# Side-chain changes in a minibinder against a DUF3426 domain-containing protein

The target was a DUF3426 domain-containing protein from unclassified Candidatus Omnitrophota, and the sequence used may represent one domain of it. Its binding site consisted of strands and adjoining loops with many aromatic and aliphatic side chains. All structures and binding outcomes described here came from prediction rather than experiment.

Target sequence: MDFESFPDIENFQKLPHQVLIKGGVPSYESGKGAELRGIVINNIGNQIGQLRVHLVLFDENRIPVFSTSAVPEPSVLPQGGIGAFMFELKDYPKAIEDHYLYTSWRFQDE

Starting binder, 70 residues: QEEELEQQVNIGNNYEKVKALVKKFKKKISDNIQIILSKDFLSIKFDDDDEDVKELVKKFLFELFKLLIQ

Structure prediction before any mutation:
């Protein structure tokens, strides 16, 4: 994934007004489980806090079979702020079939 | 008092499909759940202290995710 195209303030006008997730595909090595890394971009006009990224895993029948969450660093983002997140899935015994990412947060006064 | 919890899901090119899902779910959504649908995302605000509300939101999100991962 190419992160250089997003973080500049001068490019924020091209992004949707939302909390954006940019992450790579899941990767894994035998015996280590899966890993997924990415960033969250606050493109809303206000500061957000209590930020979490949620990962949902699906089986071959599109049934959600596992969910977990991670706290980005940092987890309080002003407008234009960027946080990095990572999931390590040591207990997942096979390749991820499908996954989805979403965020949760609250507006936070400054 | 904290602001309500907001969950946000990027929906990509699926606006019309997601709009149909929201309409279908409308009979089950109470006044305690606010859904904001835009071309690029869906946001859902709800009272995370209410277990019945949380269960409805969970069910809606699972249907939403099934639609989005097609």
């Amino acid at each position: 994934m190419d992160f250089e195209s997003f973080p500049d303030i001068e490019n924020f006008q091209k992004l949707p007004h939302q909390v954006l997730i940019k992450g790579g595909v899941p990767s894994y090595e035998s015996g280590k489980g899966a890993e997924l890394r990415g960033i969250v971009i606050n493109n809303i006009g206000n500061q957000i806090g209590q930020l979490r990224v949620h990962l949902v895993l699906f089986d071959e029948n599109r049934i959600p079979v596992f969910s977990t969450s991670a706290v980005p660093e940092p987890s309080v983002l002003p407008q234009g702020g960027i946080g990095a997140f990572m999931f390590e899935l040591k207990d997942y015994p096979k390749a991820i079939e499908d996954h989805y990412l979403y965020t949760s947060w609250r507006f936070q006064d400054e | 008092q904290e602001e309500e919890l907001e969950q946000q899901v990027n929906i990509g090119n699926n606006y019309e499909k997601v709009k149909a899902l929201v309409k279908k779910f409308k009979k089950k959504i109470s006044d305690n759940i606010q859904i904001i649908l835009s071309k690029d995302f869906l946001s859902i605000k709800f009272d995370d202290d209410d277990e019945d509300v949380k269960e409805l939101v969970k069910k809606f999100l699972f249907e939403l995710f099934k639609l989005l991962i097609q």

Initially, the binder's first strand ran along target residues Tyr100 to Arg106, pairing backbone to backbone with Thr103 and Trp105. Its second helix lay against target Val56, Phe58, Arg62, Pro64, Tyr100 and Tyr102. Each mutant was made from, and compared with, the baseline, meaning the best design up to that point.

## 1. Q7Y and I69F

With Q7Y and I69F together, predicted affinity was essentially unchanged. On the binder's first strand, Tyr7 kept the glutamine's contacts with target Tyr102 and Ser104 and also reached His54. On the second helix, Phe69 still met target Phe58, Arg62 and Asp98 but lost Tyr100. The larger rings brought no net benefit, and neither was kept.

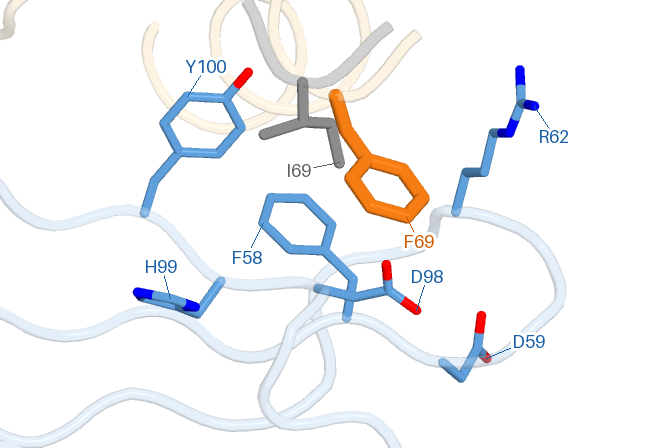
The I69F change near target Phe58, Arg62, Asp98 and Tyr100, with the old side chain gray, the new one orange and target residues blue. Only one of the repeated predictions is pictured each time, with dashes for its possible hydrogen bonds; the description keeps to bonds found in a majority of the models.

## 2. L5N and N10Y

Computed binding went down when L5N was combined with N10Y. On the first strand, Leu5 had rested against target Ser104, Trp105 and Arg106, while the Asn10 backbone hydrogen-bonded to Tyr100. The mutant could not be placed reliably and was discarded. Losing leucine's nonpolar surface was a plausible cause, but the tyrosine could equally have contributed.

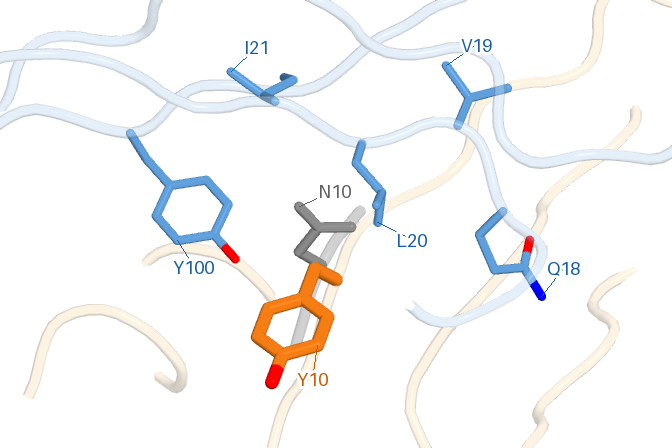
The N10Y change beside target Gln18, Val19, Leu20 and Tyr100.

## 3. L67I

The L67I change left computed binding about level. Leu67, in the second helix, had no consistent contact with the target, so exchanging it for its isomer probably mattered little, although the mutant's placement was uncertain. The baseline stood.

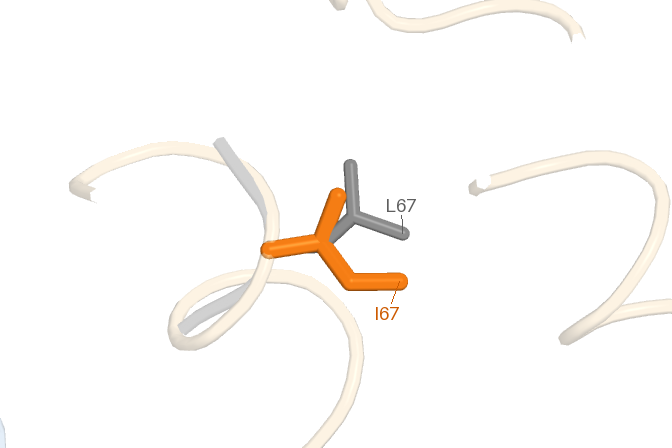
The L67I change, with no target residue near enough to be drawn.

## 4. L68E

On introducing L68E, the modelled interface deteriorated. Leu68 of the second helix had leaned against the ring of target Tyr100, a surface likely to suit a hydrocarbon better than a carboxylate that prefers water. No dependable binding arrangement emerged to confirm this, and leucine was retained.

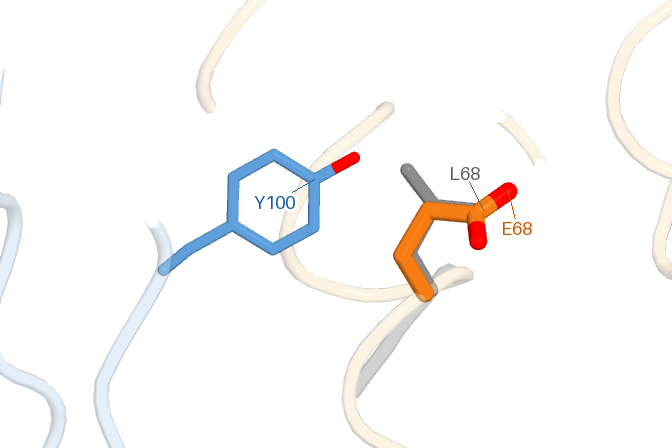
The L68E change next to target Tyr100.

## 5. K66V

Predicted affinity held roughly steady with K66V. Lys66, also in the second helix, had only grazed target Arg62, so removing a positive charge near that arginine apparently made little difference. The mutant's position on the target was doubtful, and the change was not adopted.

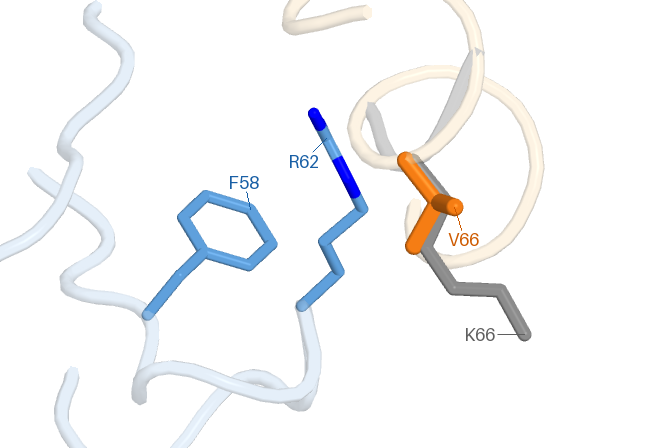
The K66V change near target Phe58 and Arg62, with the mutant laid onto the earlier design's pose.

## 6. I69A

Shortening a side chain through I69A left the modelled interface about as good as before. Of isoleucine's packing partners, target Phe58, Arg62, Asp98 and Tyr100, alanine packed only against Phe58. However, the binder shifted, the Ala69 backbone hydrogen-bonded to Arg62, and binder Lys66 reached target Pro64. These gains may have offset the losses, suggesting that bulk was dispensable here. The baseline was unchanged.

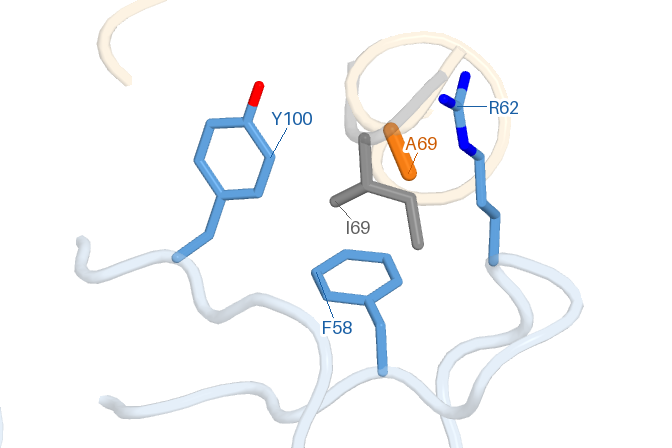
The I69A change among target Phe58, Arg62 and Tyr100, with the old binder laid onto the new pose.

## 7. E6F and I69G

Pairing E6F with I69G increased predicted affinity. On the first strand, Phe6 preserved glutamate's backbone pairing and packing with target Trp105 and added Phe107, placing a ring against aromatic partners. Gly69 gave up isoleucine's packing but formed a backbone hydrogen bond to target Arg62. As the binder moved, its Phe65 and Lys66 reached target Pro64, while its Glu3 left Phe107.

Aromatic packing was an attractive explanation, but neither change was tested alone. Both entered the baseline.

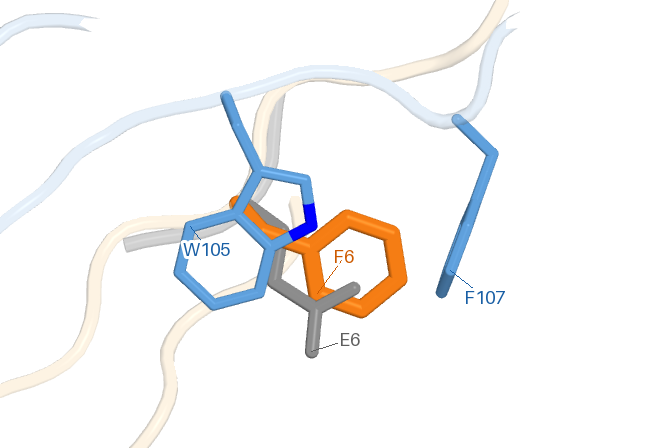
The E6F change beside target Trp105 and Phe107.

## 8. L68I

The mutant carrying L68I showed decreased predicted affinity. Ile68 still touched target Tyr100 and added a backbone hydrogen bond to it, but binder Phe65 lost target Pro64. Isoleucine branches close to the backbone and may have seated the helix less well. Taken with L68E, this suggested that leucine's shape mattered as well as its hydrophobicity, and Leu68 stayed.

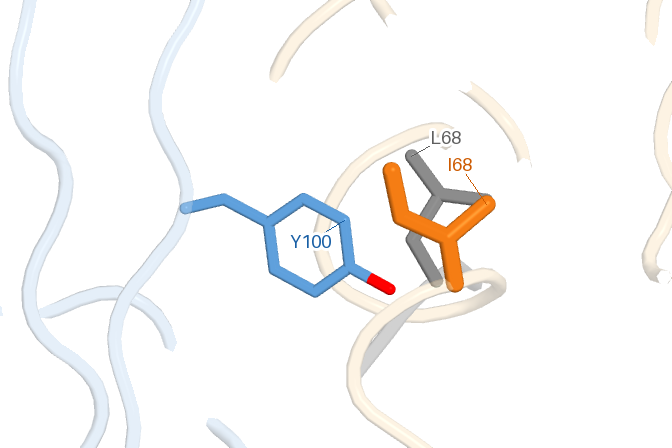
The L68I change next to target Tyr100.

## 9. F6L and F65L

Together, F6L and F65L sent computed binding sharply down. Phe6 had lain against target Trp105 and Phe107, and Phe65, in the second helix, had nestled among Val56, Phe58, Pro64, Tyr100 and Tyr102. Leucine is smaller and lacks a flat ring, so it may have filled either site poorly. The mutant had no trustworthy docked structure, and the loss could not be apportioned. Both phenylalanines remained.

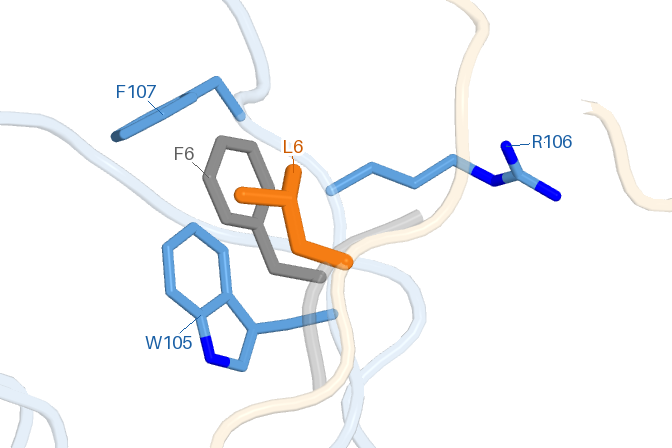
The F6L change near target Trp105, Arg106 and Phe107.

## 10. L5F

The modelled interface deteriorated with L5F. Phe5 maintained leucine's contacts with target Ser104 and Arg106 but no longer touched Trp105. The rigid ring apparently fitted this stretch of the target less closely despite its greater size, and it was not carried forward.

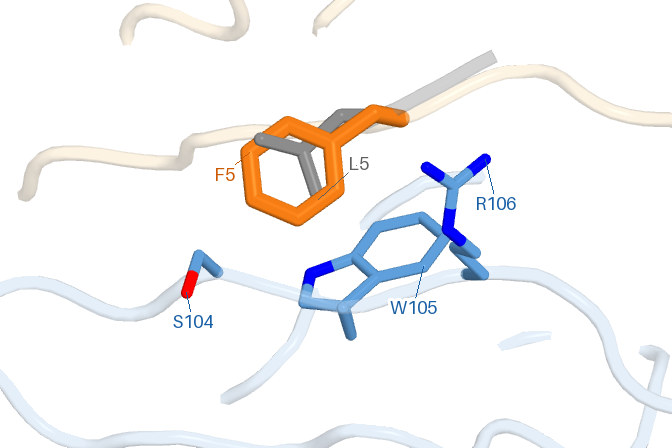
The L5F change beside target Ser104, Trp105 and Arg106, with the old binder laid onto the new pose.

## 11. F6M and V9Y

Predicted affinity decreased for the combination of F6M and V9Y. Methionine replaced the ring that had met target Trp105 and Phe107, while tyrosine replaced the compact Val9 that had touched Tyr102 from the same binder strand. Lost aromatic packing or new crowding could have been responsible, but the complex was too uncertain to tell. Neither change was kept.

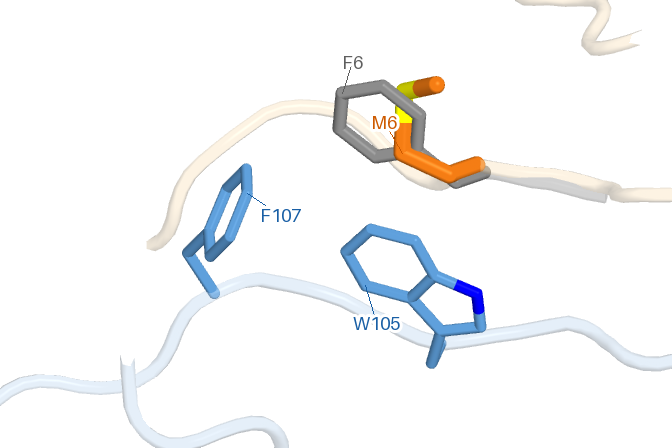
The F6M change beside target Trp105 and Phe107.

## 12. D48Y

After D48Y, computed binding went down steeply. Asp48, in a binder loop, had formed a salt bridge with target Arg106, which a neutral tyrosine could not reproduce. Although the mutant gave no reliable arrangement to inspect, this single change pointed to the charge pair as important. Aspartate was retained.

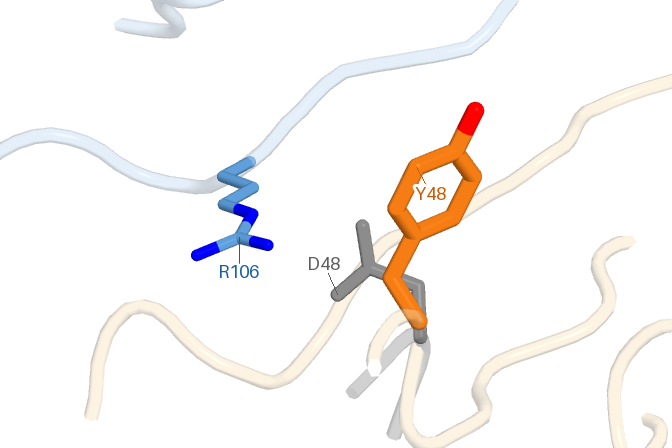
The D48Y change next to target Arg106.

## 13. L61P

The L61P change caused a large decrease in predicted affinity. Leu61 had only brushed target Tyr102, so direct contact hardly explained the result. Proline lacks a backbone amide hydrogen and probably distorted the second helix, which carried Phe65 and Leu68. The mutant could not be docked with confidence and was set aside.

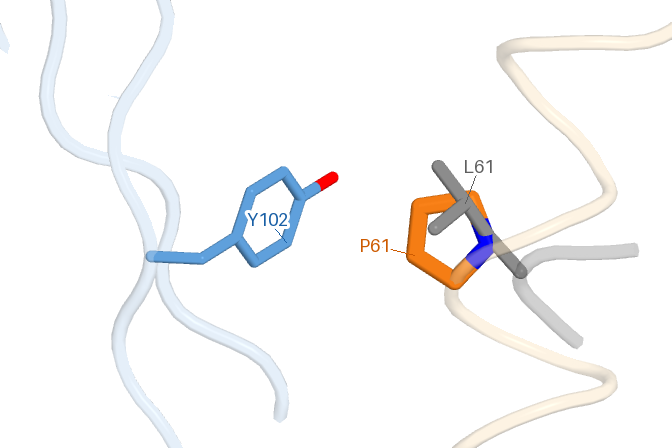
The L61P change near target Tyr102.

## 14. Q8N

With Q8N, the modelled interface improved. Gln8, on the first strand, had touched target Gln18 and Trp105 and hydrogen-bonded to the Val19 backbone. Asn8 relinquished the Gln18 packing and the Val19 bond, kept the Trp105 packing and the backbone pairing with Thr103, and gained a hydrogen bond to Trp105. The binder also shifted, so the shorter amide may have let the strand settle more favorably. This mutant became the baseline.

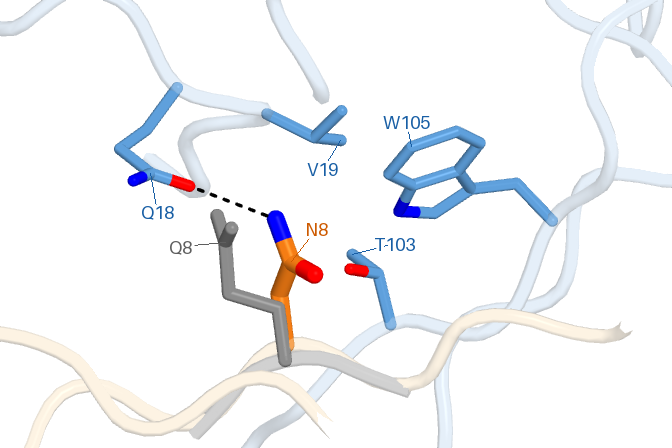
The Q8N change among target Gln18, Val19, Thr103 and Trp105.

## 15. Q7I

Computed binding went up markedly with Q7I. Gln7 had contacted target Tyr102 and Ser104, whereas Ile7 met only Tyr102. The binder moved again, and its Asn8 lost the hydrogen bond to target Trp105, so the contacts alone did not explain the gain.

Isoleucine favors strand geometry and offers a compact nonpolar surface to a tyrosine ring. That might also explain why the bulkier, more polar Tyr7 had brought no gain, albeit alongside I69F in an earlier design. Ile7 joined the baseline.

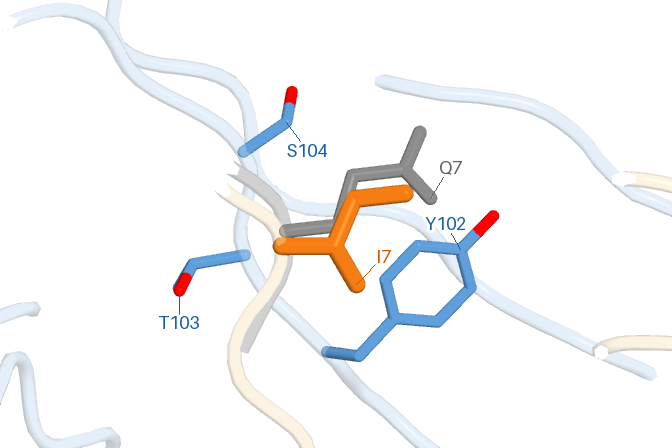
The Q7I change beside target Tyr102, Thr103 and Ser104.

## 16. E4D and L5Y

When E4D accompanied L5Y, the modelled interface deteriorated severely. Glu4, in the loop preceding the first strand, had lightly touched target Trp105 and Arg106, and Asp4 grazed only Arg106. Tyr5 kept leucine's contacts and added a hydrogen bond to target Ser104. Elsewhere, however, binder Phe41 lost target Pro16 and Leu20, and binder Phe62 lost Ile63. As with L5F, a ring here may have fitted poorly, though E4D could have shared responsibility. Neither change was adopted.

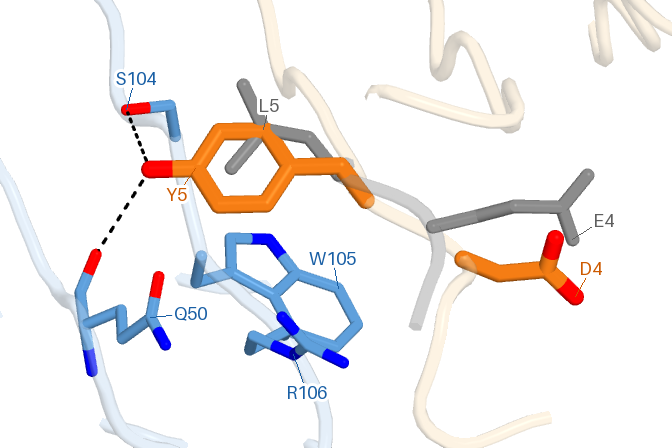
The L5Y and E4D changes near target Gln50, Ser104, Trp105 and Arg106.

## The final design

The best design overall was mutant 15, which carried E6F, Q7I, Q8N and I69G. Its predicted affinity was far higher than that of the starting binder, and its interface was modelled with confidence.

Final sequence: QEEELFINVNIGNNYEKVKALVKKFKKKISDNIQIILSKDFLSIKFDDDDEDVKELVKKFLFELFKLLGQ

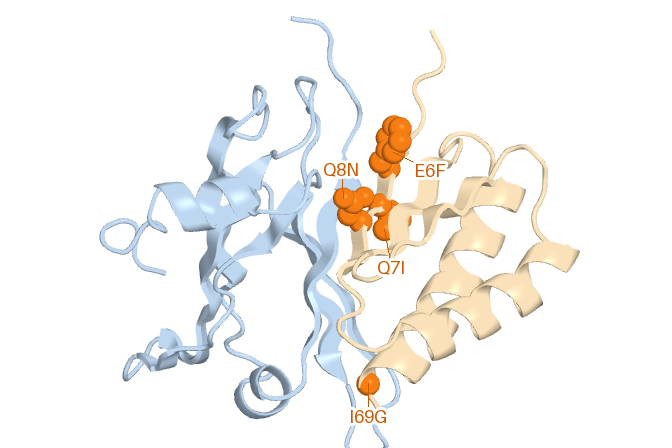
The whole final complex, with the target pale blue, the binder pale orange and side chains that differ from the start as orange spheres.

## What the predictions favored

The predictions favored a binder strand paired with target Thr103 and Trp105. Along it, they preferred leucine at position 5 against Ser104, Trp105 and Arg106, compact isoleucine at 7 against Tyr102, and the short amide of asparagine at 8, which ultimately hydrogen-bonded to Gln18. Phenylalanine at 6, against Trp105 and Phe107, also appeared favorable, though it was only tested alongside other changes.

Beyond the strand, they favored an acidic residue at binder position 48 opposite target Arg106, and an intact second helix with Leu68 against Tyr100 and, less certainly, the Phe65 ring in the hydrophobic patch around Phe58. Binder Phe41 and Phe62, never varied, covered target Pro16, Gln18 and Leu20, and Ile63 and Pro64, respectively. Position 69 needed no large side chain.

They argued against rings at binder position 5, glutamate or isoleucine at 68, proline at 61, and giving up the Arg106 salt bridge. Extra hydrogen bonds did not ensure better computed binding when packing was lost elsewhere.